Editing a nanobody against a Ruminococcus Spo0A domain protein

The starting design is a nanobody modelled with all three CDR loops against a mostly helical surface of its target, the sporulation initiation factor Spo0A C-terminal domain-containing protein from Ruminococcus. All structures and outcomes here are computed predictions about the interface, not measurements.

The target sequence, possibly one domain of the protein: MKKVTEAEVYKLLVRIGVSAGYTGIDYIIRAVFAINAGKVDNLGEVYDIIAKEDNIKSGAVERNIRTAINRAYEHRPRIFSELFSIDSKPTNKLFIYAVVNYFRYGKVGKA

The starting nanobody: DVQLQASGGGSVQAGGSLRLSCVASQNISDFYTMGWYRQVPGSQRERVALIFFDNIDYAGSVEGRFTISRDNAKNSIYLQMNNLKPEDSAVYYCRARSRTSYWGQGTQVTVSS

Predicted complex (target, then binder):
């Protein structure tokens, strides 16, 4: 993922129906960039990093991400299949890595 | 090397108003989030009001009483605080985020009965 911006990730998240509340979207954006940077490849560590920065519990980070993803999937399951080949309600891990891979492997710059 | 300077705190009677300012050392368009947090001694910082992309988010306890705004020309955000209550007493911090978070030094708000 070269030069992808937070705004581009945000636009994708809104397109797929992840639009509920600041907290879930913010945490997903931060997780995508943390995983893409390659310094962590474990969502538990990502949750800990976000939690420490925001002075909250890691469980709250995980729950906010999971809630945002679940609501988006229930609302627009077809776009998950079309964009990510996800055919059932995803785990946080499956979804975050799908977004990272979306920007790494050829969806960036699609009109 | 981003610097945020918060100001406008002070003492006020319940029902009064204060306006907080936060000036950034660079263009505030560089941040996808800017806003205000507050902290009472012995507690964690809590979100008060944020501008995030094209959205504004308020904590429920301040909605309708507080208004966040921005002035890109002055690299500043503001928090207008009306109908202040004793429970609003705290140190208020501004925050800006891009790839990482930057915090101001805080400004004390004290609301007396």
């Amino acid at each position: 993922m070269k030069k992808v911006t937070e705004a581009e990730v945000y636009k994708l998240l809104v397109r797929i129906g992840v639009s509920a509340g600041y907290t879930g979207i913010d945490y997903i954006i931060r997780a995508v960039f943390a995983i893409n940077a390659g310094k962590v490849d474990n969502l538990g560590e990502v949750y800990d990093i976000i939690a420490k920065e925001d002075n909250i519990k890691s469980g709250a980070v995980e729950r906010n991400i999971r809630t945002a993803i679940n609501r988006a999937y229930e609302h627009r399951p077809r776009i998950f299949s079309e964009l990510f080949s996800i055919d059932s309600k995803p785990t946080n891990k499956l979804f975050i890595y799908a977004v990272v891979n979306y920007f790494r492997y050829g969806k960036v710059g699609k009109a | 090397d981003v610097q945020l300077q918060a100001s406008g705190g002070g003492s006020v009677q319940a029902g009064g108003s204060l306006r907080l300012s936060c000036v950034a050392s660079q263009n505030i368009s560089d941040f996808y989030t800017m806003g205000w947090y507050r902290q009472v001694p012995g507690s964690q910082r809590e979100r008060v009001a944020l501008i995030f992309f094209d959205n504004i988010d308020y904590a429920g306890s301040v909605e309708g009483r507080f208004t966040i705004s921005r002035d890109n020309a002055k690299n500043s955000i503001y928090l207008q605080m009306n109908n202040l209550k004793p429970e609003d007493s705290a140190v208020y911090y501004c925050r800006a985020r891009s790839r990482t978070s930057y915090w101001g030094q805080g400004t004390q708000v004290t609301v007396s009965s």

Numbering is sequential along each chain and follows no antibody scheme. In CDR1, Tyr32 lies against target Glu6 and hydrogen bonds to target Asp26, while Thr33 meets target Tyr22. In CDR2, Leu50, Phe52 and Phe53 cover a largely nonpolar target patch that includes Tyr10, Tyr22, Ile25 and Ile29. In CDR3, Arg95, Arg97 and Arg99 form salt bridges with the target's Asp54, Glu53 and Glu6, respectively. Each edit is made on, and compared with, the best design so far, called the working design.

S101A gives a predicted gain and is carried forward. Serine in CDR3 rests against target Glu53 and makes a backbone hydrogen bond to it, whereas alanine has no lasting contact. The contacts do not explain the gain.

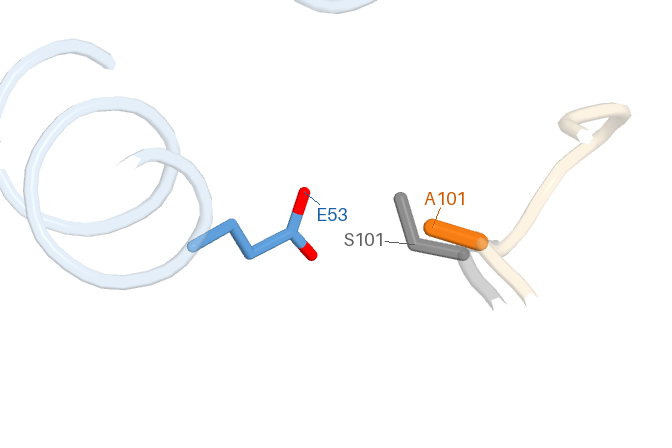
S101A beside target Glu53, with the old side chain in gray, the new one in orange and target residues in blue. These views use one predicted model apiece and draw its polar contacts as dashes; the discussion ignores those that don't recur across predictions.

Y32R is predicted to be strongly deleterious. Tyrosine offers a ring to target Glu6 and a hydrogen bond to target Asp26. Arginine might seem a natural partner for these acids, yet this model gives the nanobody no reliable placement.

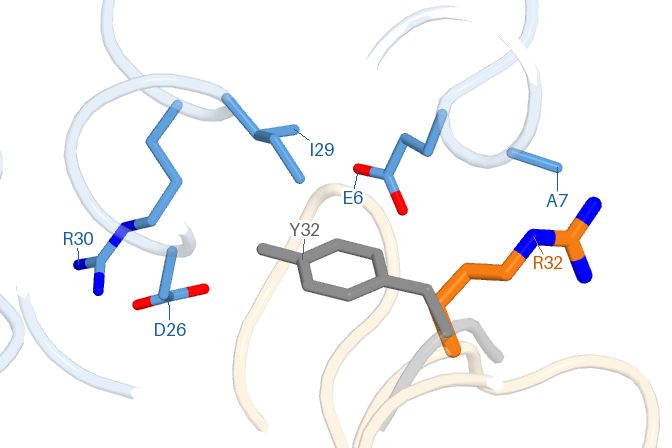
Y32R with target Glu6, Ala7, Asp26, Ile29 and Arg30.

Y32G+F52M brings a large predicted loss. The pair removes the binder ring next to target Glu6 and another lying on target Tyr10 and Tyr22, and the docking becomes uncertain. Lost aromatic packing is a plausible cause, but the two edits cannot be separated.

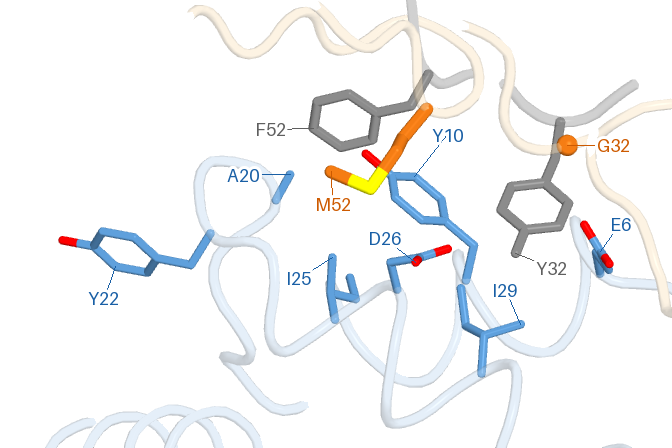
Y32G+F52M amid target residues including Glu6, Tyr10, Tyr22 and Asp26.

With N55K+A101G, the modelled interaction gets stronger, and both edits join the working design. Binder Asn55 hydrogen bonds to target Tyr10, which the lysine only grazes, and binder Gly101 just reaches target Glu53. Elsewhere in the binder, Gln44 settles against target Ile56, Arg95 adds a salt bridge to target Glu53, and Trp103 bonds to that glutamate's backbone, while Arg99 loses its bond to the backbone of target Val4. The gain may come from this resettling, though neither edit can be credited alone.

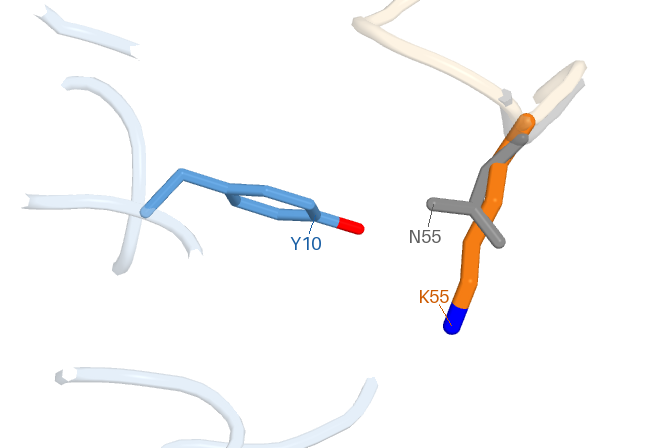
N55K beside target Tyr10.

R97Q makes the modelled interaction much weaker. Binder Arg97 pairs with target Glu53 and lies against target Arg30, despite their like charges. Neutral glutamine would ease that repulsion but cannot form the salt bridge, and no dependable complex emerges. The arginine's contacts seem to outweigh the cost of its positive neighbor.

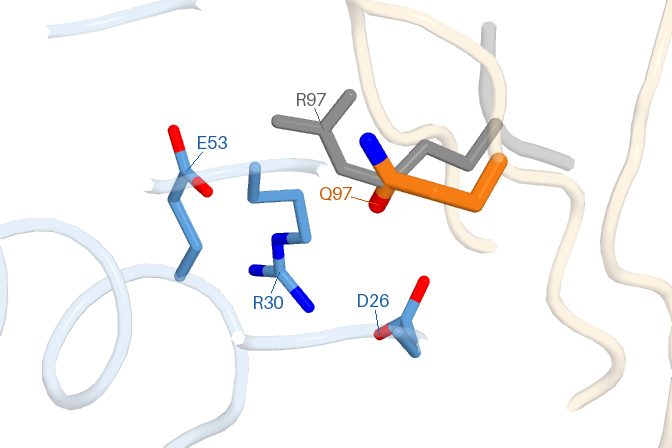
R97Q with target Asp26, Arg30 and Glu53.

T33L is predicted to be beneficial and is kept. Threonine in CDR1 sits against target Tyr22, while the larger, nonpolar leucine only brushes target Asp26. So light a contact offers no clear reason for the improvement.

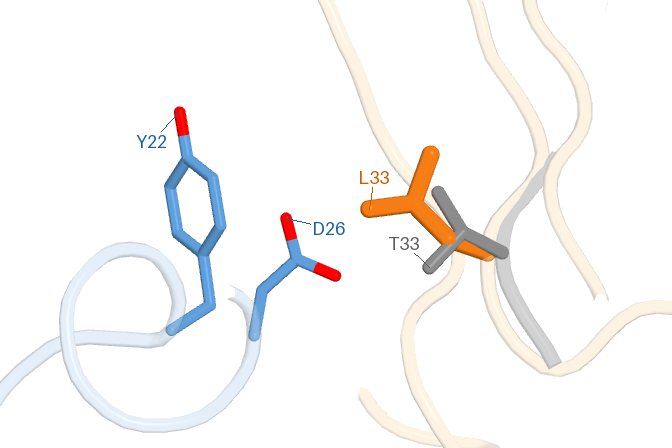
T33L with target Tyr22 and Asp26.

F53L+R99G produces a large predicted loss. Binder Phe53 nestles among the target's Glu6, Ala7, Tyr10 and Ile29. Binder Arg99 holds target Glu6 by a salt bridge and a backbone hydrogen bond, leans on target Phe33, and in the working design again bonds to target Val4. With both side chains replaced, the model cannot place the nanobody with confidence, and this design alone cannot divide the blame.

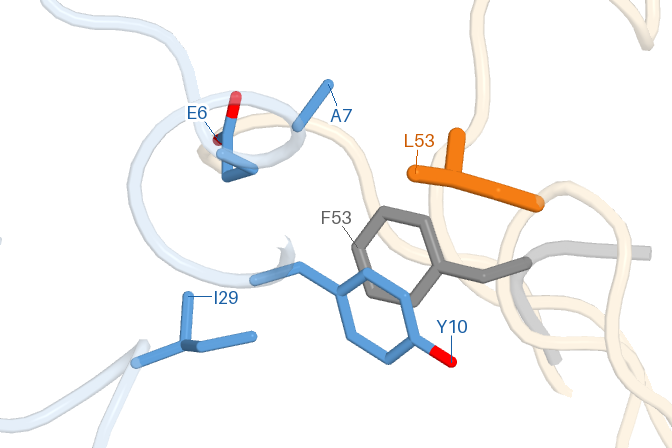
F53L with target Glu6, Ala7, Tyr10 and Ile29.

For S98Y, the prediction is a large loss. Serine in CDR3 scarcely reaches target Glu6, and tyrosine presses against it. Binder Gly101 gains a backbone hydrogen bond to target Glu53, but binder Arg99 loses its own to target Glu6. The bulky ring may disturb the loop, so that an added contact comes at a neighbor's expense.

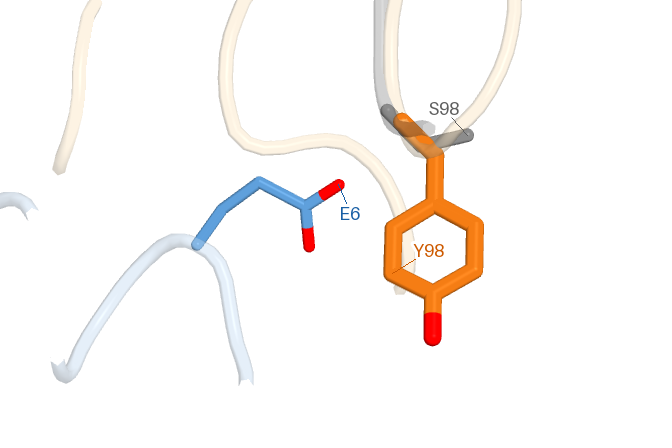
S98Y beside target Glu6.

F53L+G101S is predicted to be highly deleterious. The CDR2 ring leaves its site by target Tyr10 and Ile29, and serine returns where glycine skims target Glu53. The resulting arrangement is too uncertain for new contacts to be read. F53L is suspect because it also appears in F53L+R99G, but neither pair isolates it.

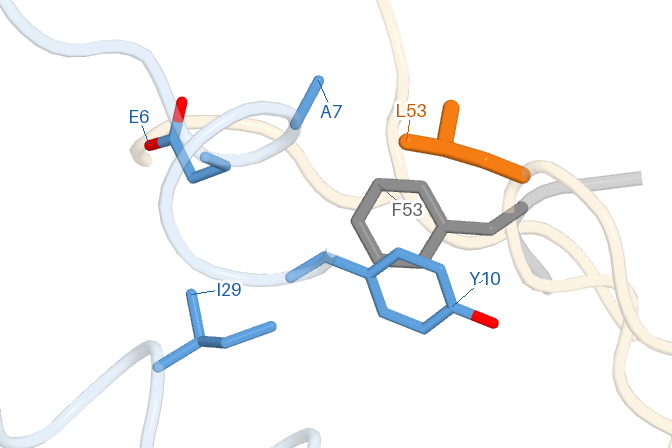
F53L among target Glu6, Ala7, Tyr10 and Ile29.

R95Q weakens the modelled interaction. Binder Arg95 forms salt bridges with target Glu53 and Asp54, whereas glutamine keeps only a glancing contact with the aspartate. A positive charge probably suits this acidic pair, even with target Arg30 nearby. The loss is smaller than for the same substitution at binder position 97.

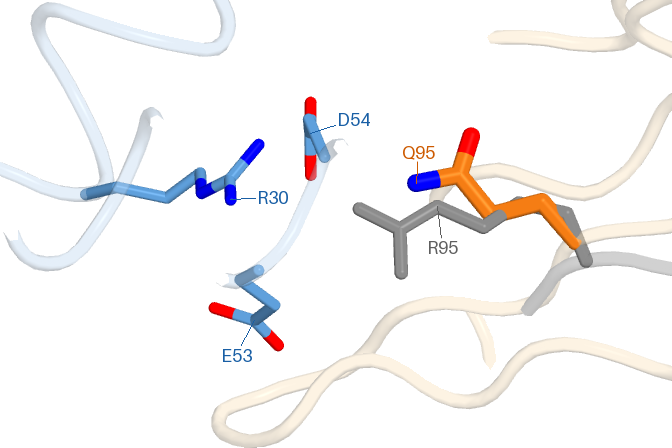
R95Q with target Arg30, Glu53 and Asp54.

L33I+F53N leads to a large predicted loss and an uncertain docking. Isoleucine shifts the branch point of a side chain that hardly meets target Asp26. Asparagine puts a small polar amide where a ring covers target Ala7, Tyr10 and Ile29. The latter looks the more disruptive change, though that is an inference from chemistry.

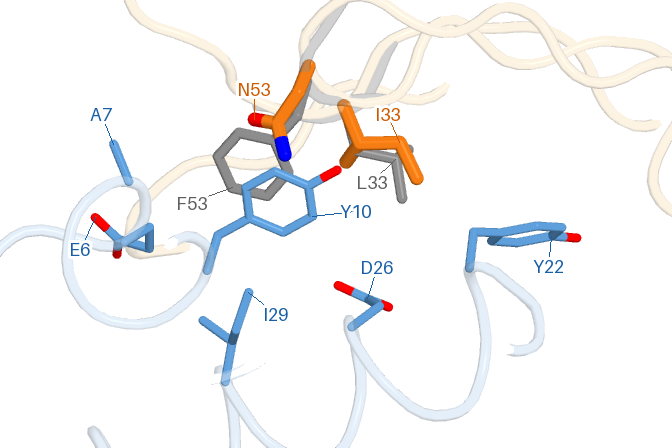
L33I+F53N laid onto the earlier design's pose, with target residues including Tyr10, Tyr22, Asp26 and Ile29.

M34L is predicted to be neutral, and the working design stays as it is. Neither methionine nor leucine at this CDR1 position keeps a contact with the target, which fits a conservative exchange having little effect.

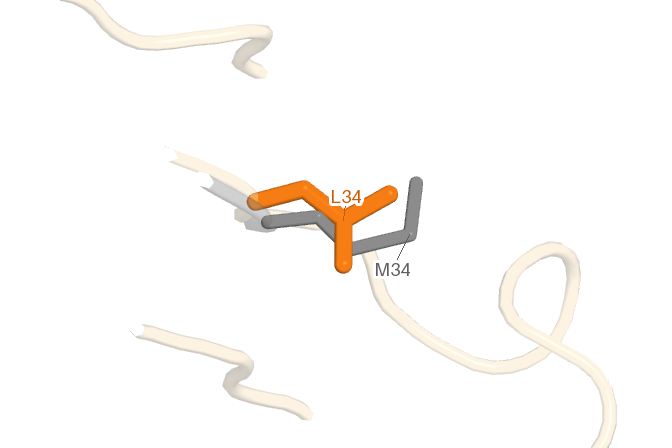
M34L, with no target residue near enough to be drawn.

With R97K+G101K, the modelled interaction gets far weaker, and no trustworthy placement is found. Lysine at binder position 97 retains the charge that pairs with target Glu53 but lacks the flat guanidinium group, which may matter for lying against target Arg30. The other lysine adds bulk and charge in place of glycine. Either edit, or both, could be responsible.

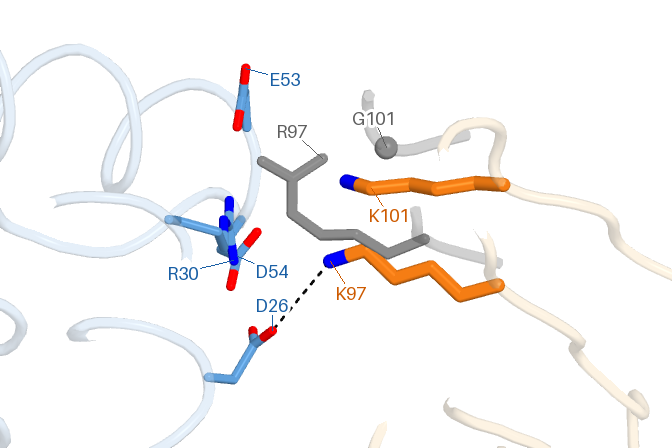
R97K+G101K with target Asp26, Arg30, Glu53 and Asp54.

F53D carries a large predicted loss, leaving the nanobody's position unresolved. Aspartate removes the ring that covers target Ala7, Tyr10 and Ile29, and would bring a negative charge near target Glu6. Both lost packing and repulsion could contribute.

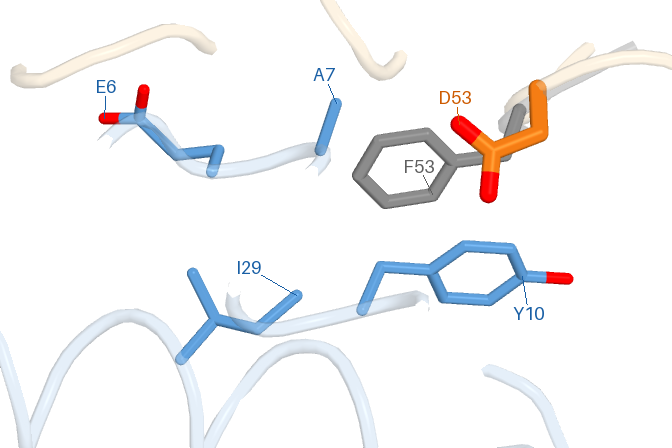
F53D laid onto the earlier design's pose, with target Glu6, Ala7, Tyr10 and Ile29.

Y32R, now made on the current working design, is again predicted to be strongly deleterious. This time the contacts can be read. Arginine trades tyrosine's hydrogen bond for salt bridges to target Glu6 and Asp26, but sits near the like charge of target Arg30. Meanwhile binder Arg95 loses its bridge to target Glu53, and binder Arg99 loses both its bridge and its backbone bond to target Glu6. The new ion pairs apparently do not repay the disruption of existing ones.

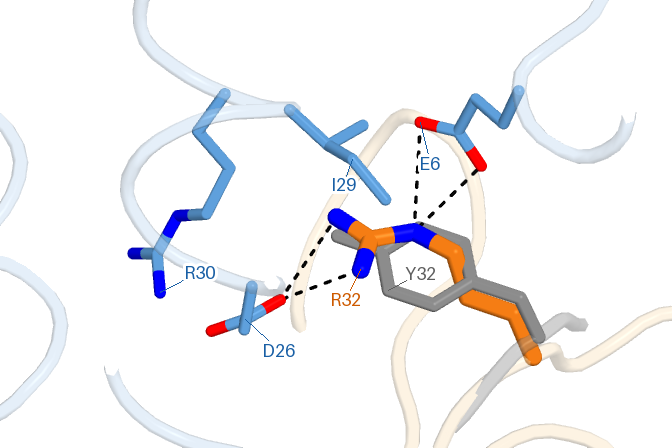
Y32R with target Glu6, Asp26, Ile29 and Arg30.

F53L alone gives a large predicted loss, with no reliably docked complex. Leucine is hydrophobic but smaller than phenylalanine and not flat, so the site formed by target Glu6, Ala7, Tyr10 and Ile29 appears to need the ring's size or shape. This edit could by itself account for the losses of both pairs that contain it.

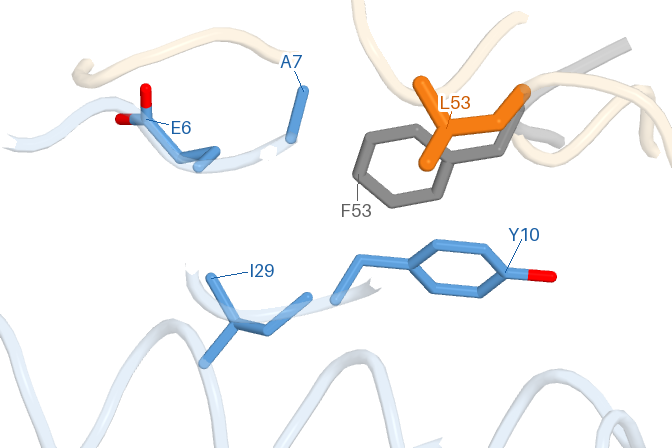
F53L next to target Glu6, Ala7, Tyr10 and Ile29.

R99Y leaves the modelled interaction much weaker. Tyrosine preserves the backbone hydrogen bond to target Glu6 and the contact with target Phe33. It gives up the salt bridge and packing with that glutamate, along with the bond to target Val4, which suggests that arginine's charged tip matters here.

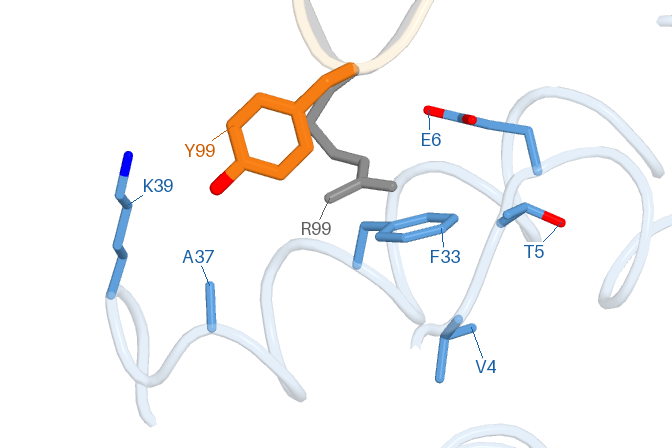
R99Y amid target residues including Val4, Glu6 and Phe33.

D30N+M34L+L50I+D57N yields a predicted gain, and all four edits are kept. Binder positions 30 and 34 have no stable target contact before or after, while positions 50 and 57 stay against target Tyr22. New hydrogen bonds appear from the binder's framework, joining Gln39 to target Asn55 and Gln44 to the backbone of target Lys57. Removing two negative charges may suit a site rich in acids, but no single edit can take the credit, and M34L alone is predicted to be neutral.

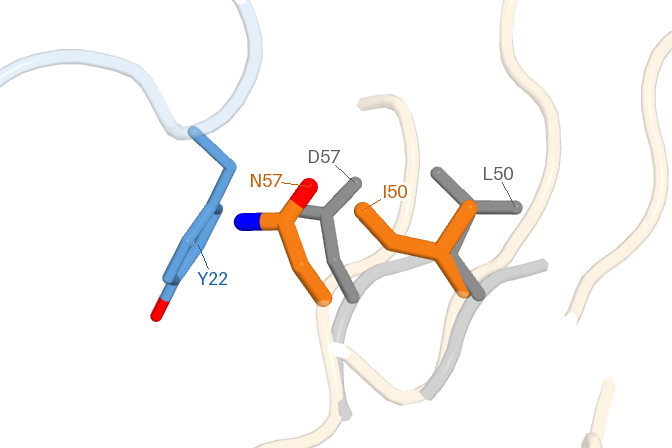
L50I+D57N beside target Tyr22.

This design is the best overall, with a large predicted gain over the start and a confidently modelled interface. It carries D30N+T33L+M34L+L50I+N55K+D57N+S101G.

Its sequence: DVQLQASGGGSVQAGGSLRLSCVASQNISNFYLLGWYRQVPGSQRERVAIIFFDKINYAGSVEGRFTISRDNAKNSIYLQMNNLKPEDSAVYYCRARSRTGYWGQGTQVTVSS

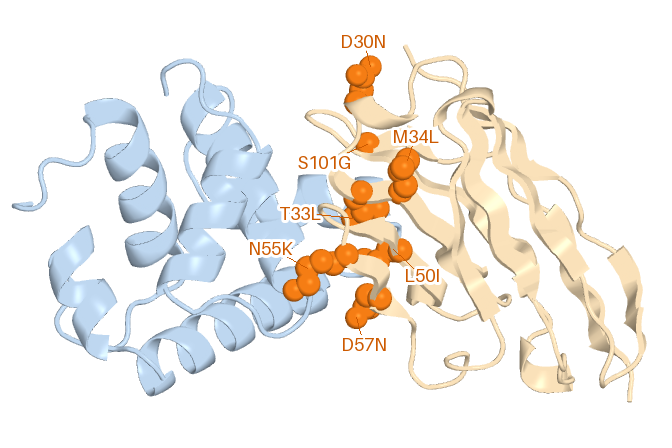
The whole final complex, with the target in pale blue, the binder in pale orange and side chains that differ from the start as orange spheres.

Against this target, the predictions favor aromatic packing flanked by positive charge. Binder position 53 is best served by phenylalanine, lying against target Tyr10 and Ile29, and position 32 by tyrosine, bonded to target Asp26. Binder Phe52 covers target Tyr10, Tyr22 and Ile25, although it is never edited alone. In CDR3, the predictions favor arginine at 95 for target Glu53 and Asp54, at 97 for target Glu53, and at 99 for target Glu6.

The predicted gains come from edits around this core: leucine at binder position 33, a small residue at 101, and combined edits that make the binder more positive and coincide with new framework contacts along target residues 53 to 57. The predictions argue against a smaller aliphatic or acidic residue at binder position 53, arginine at 32, a bulky ring at 98, and neutral replacements for the CDR3 arginines.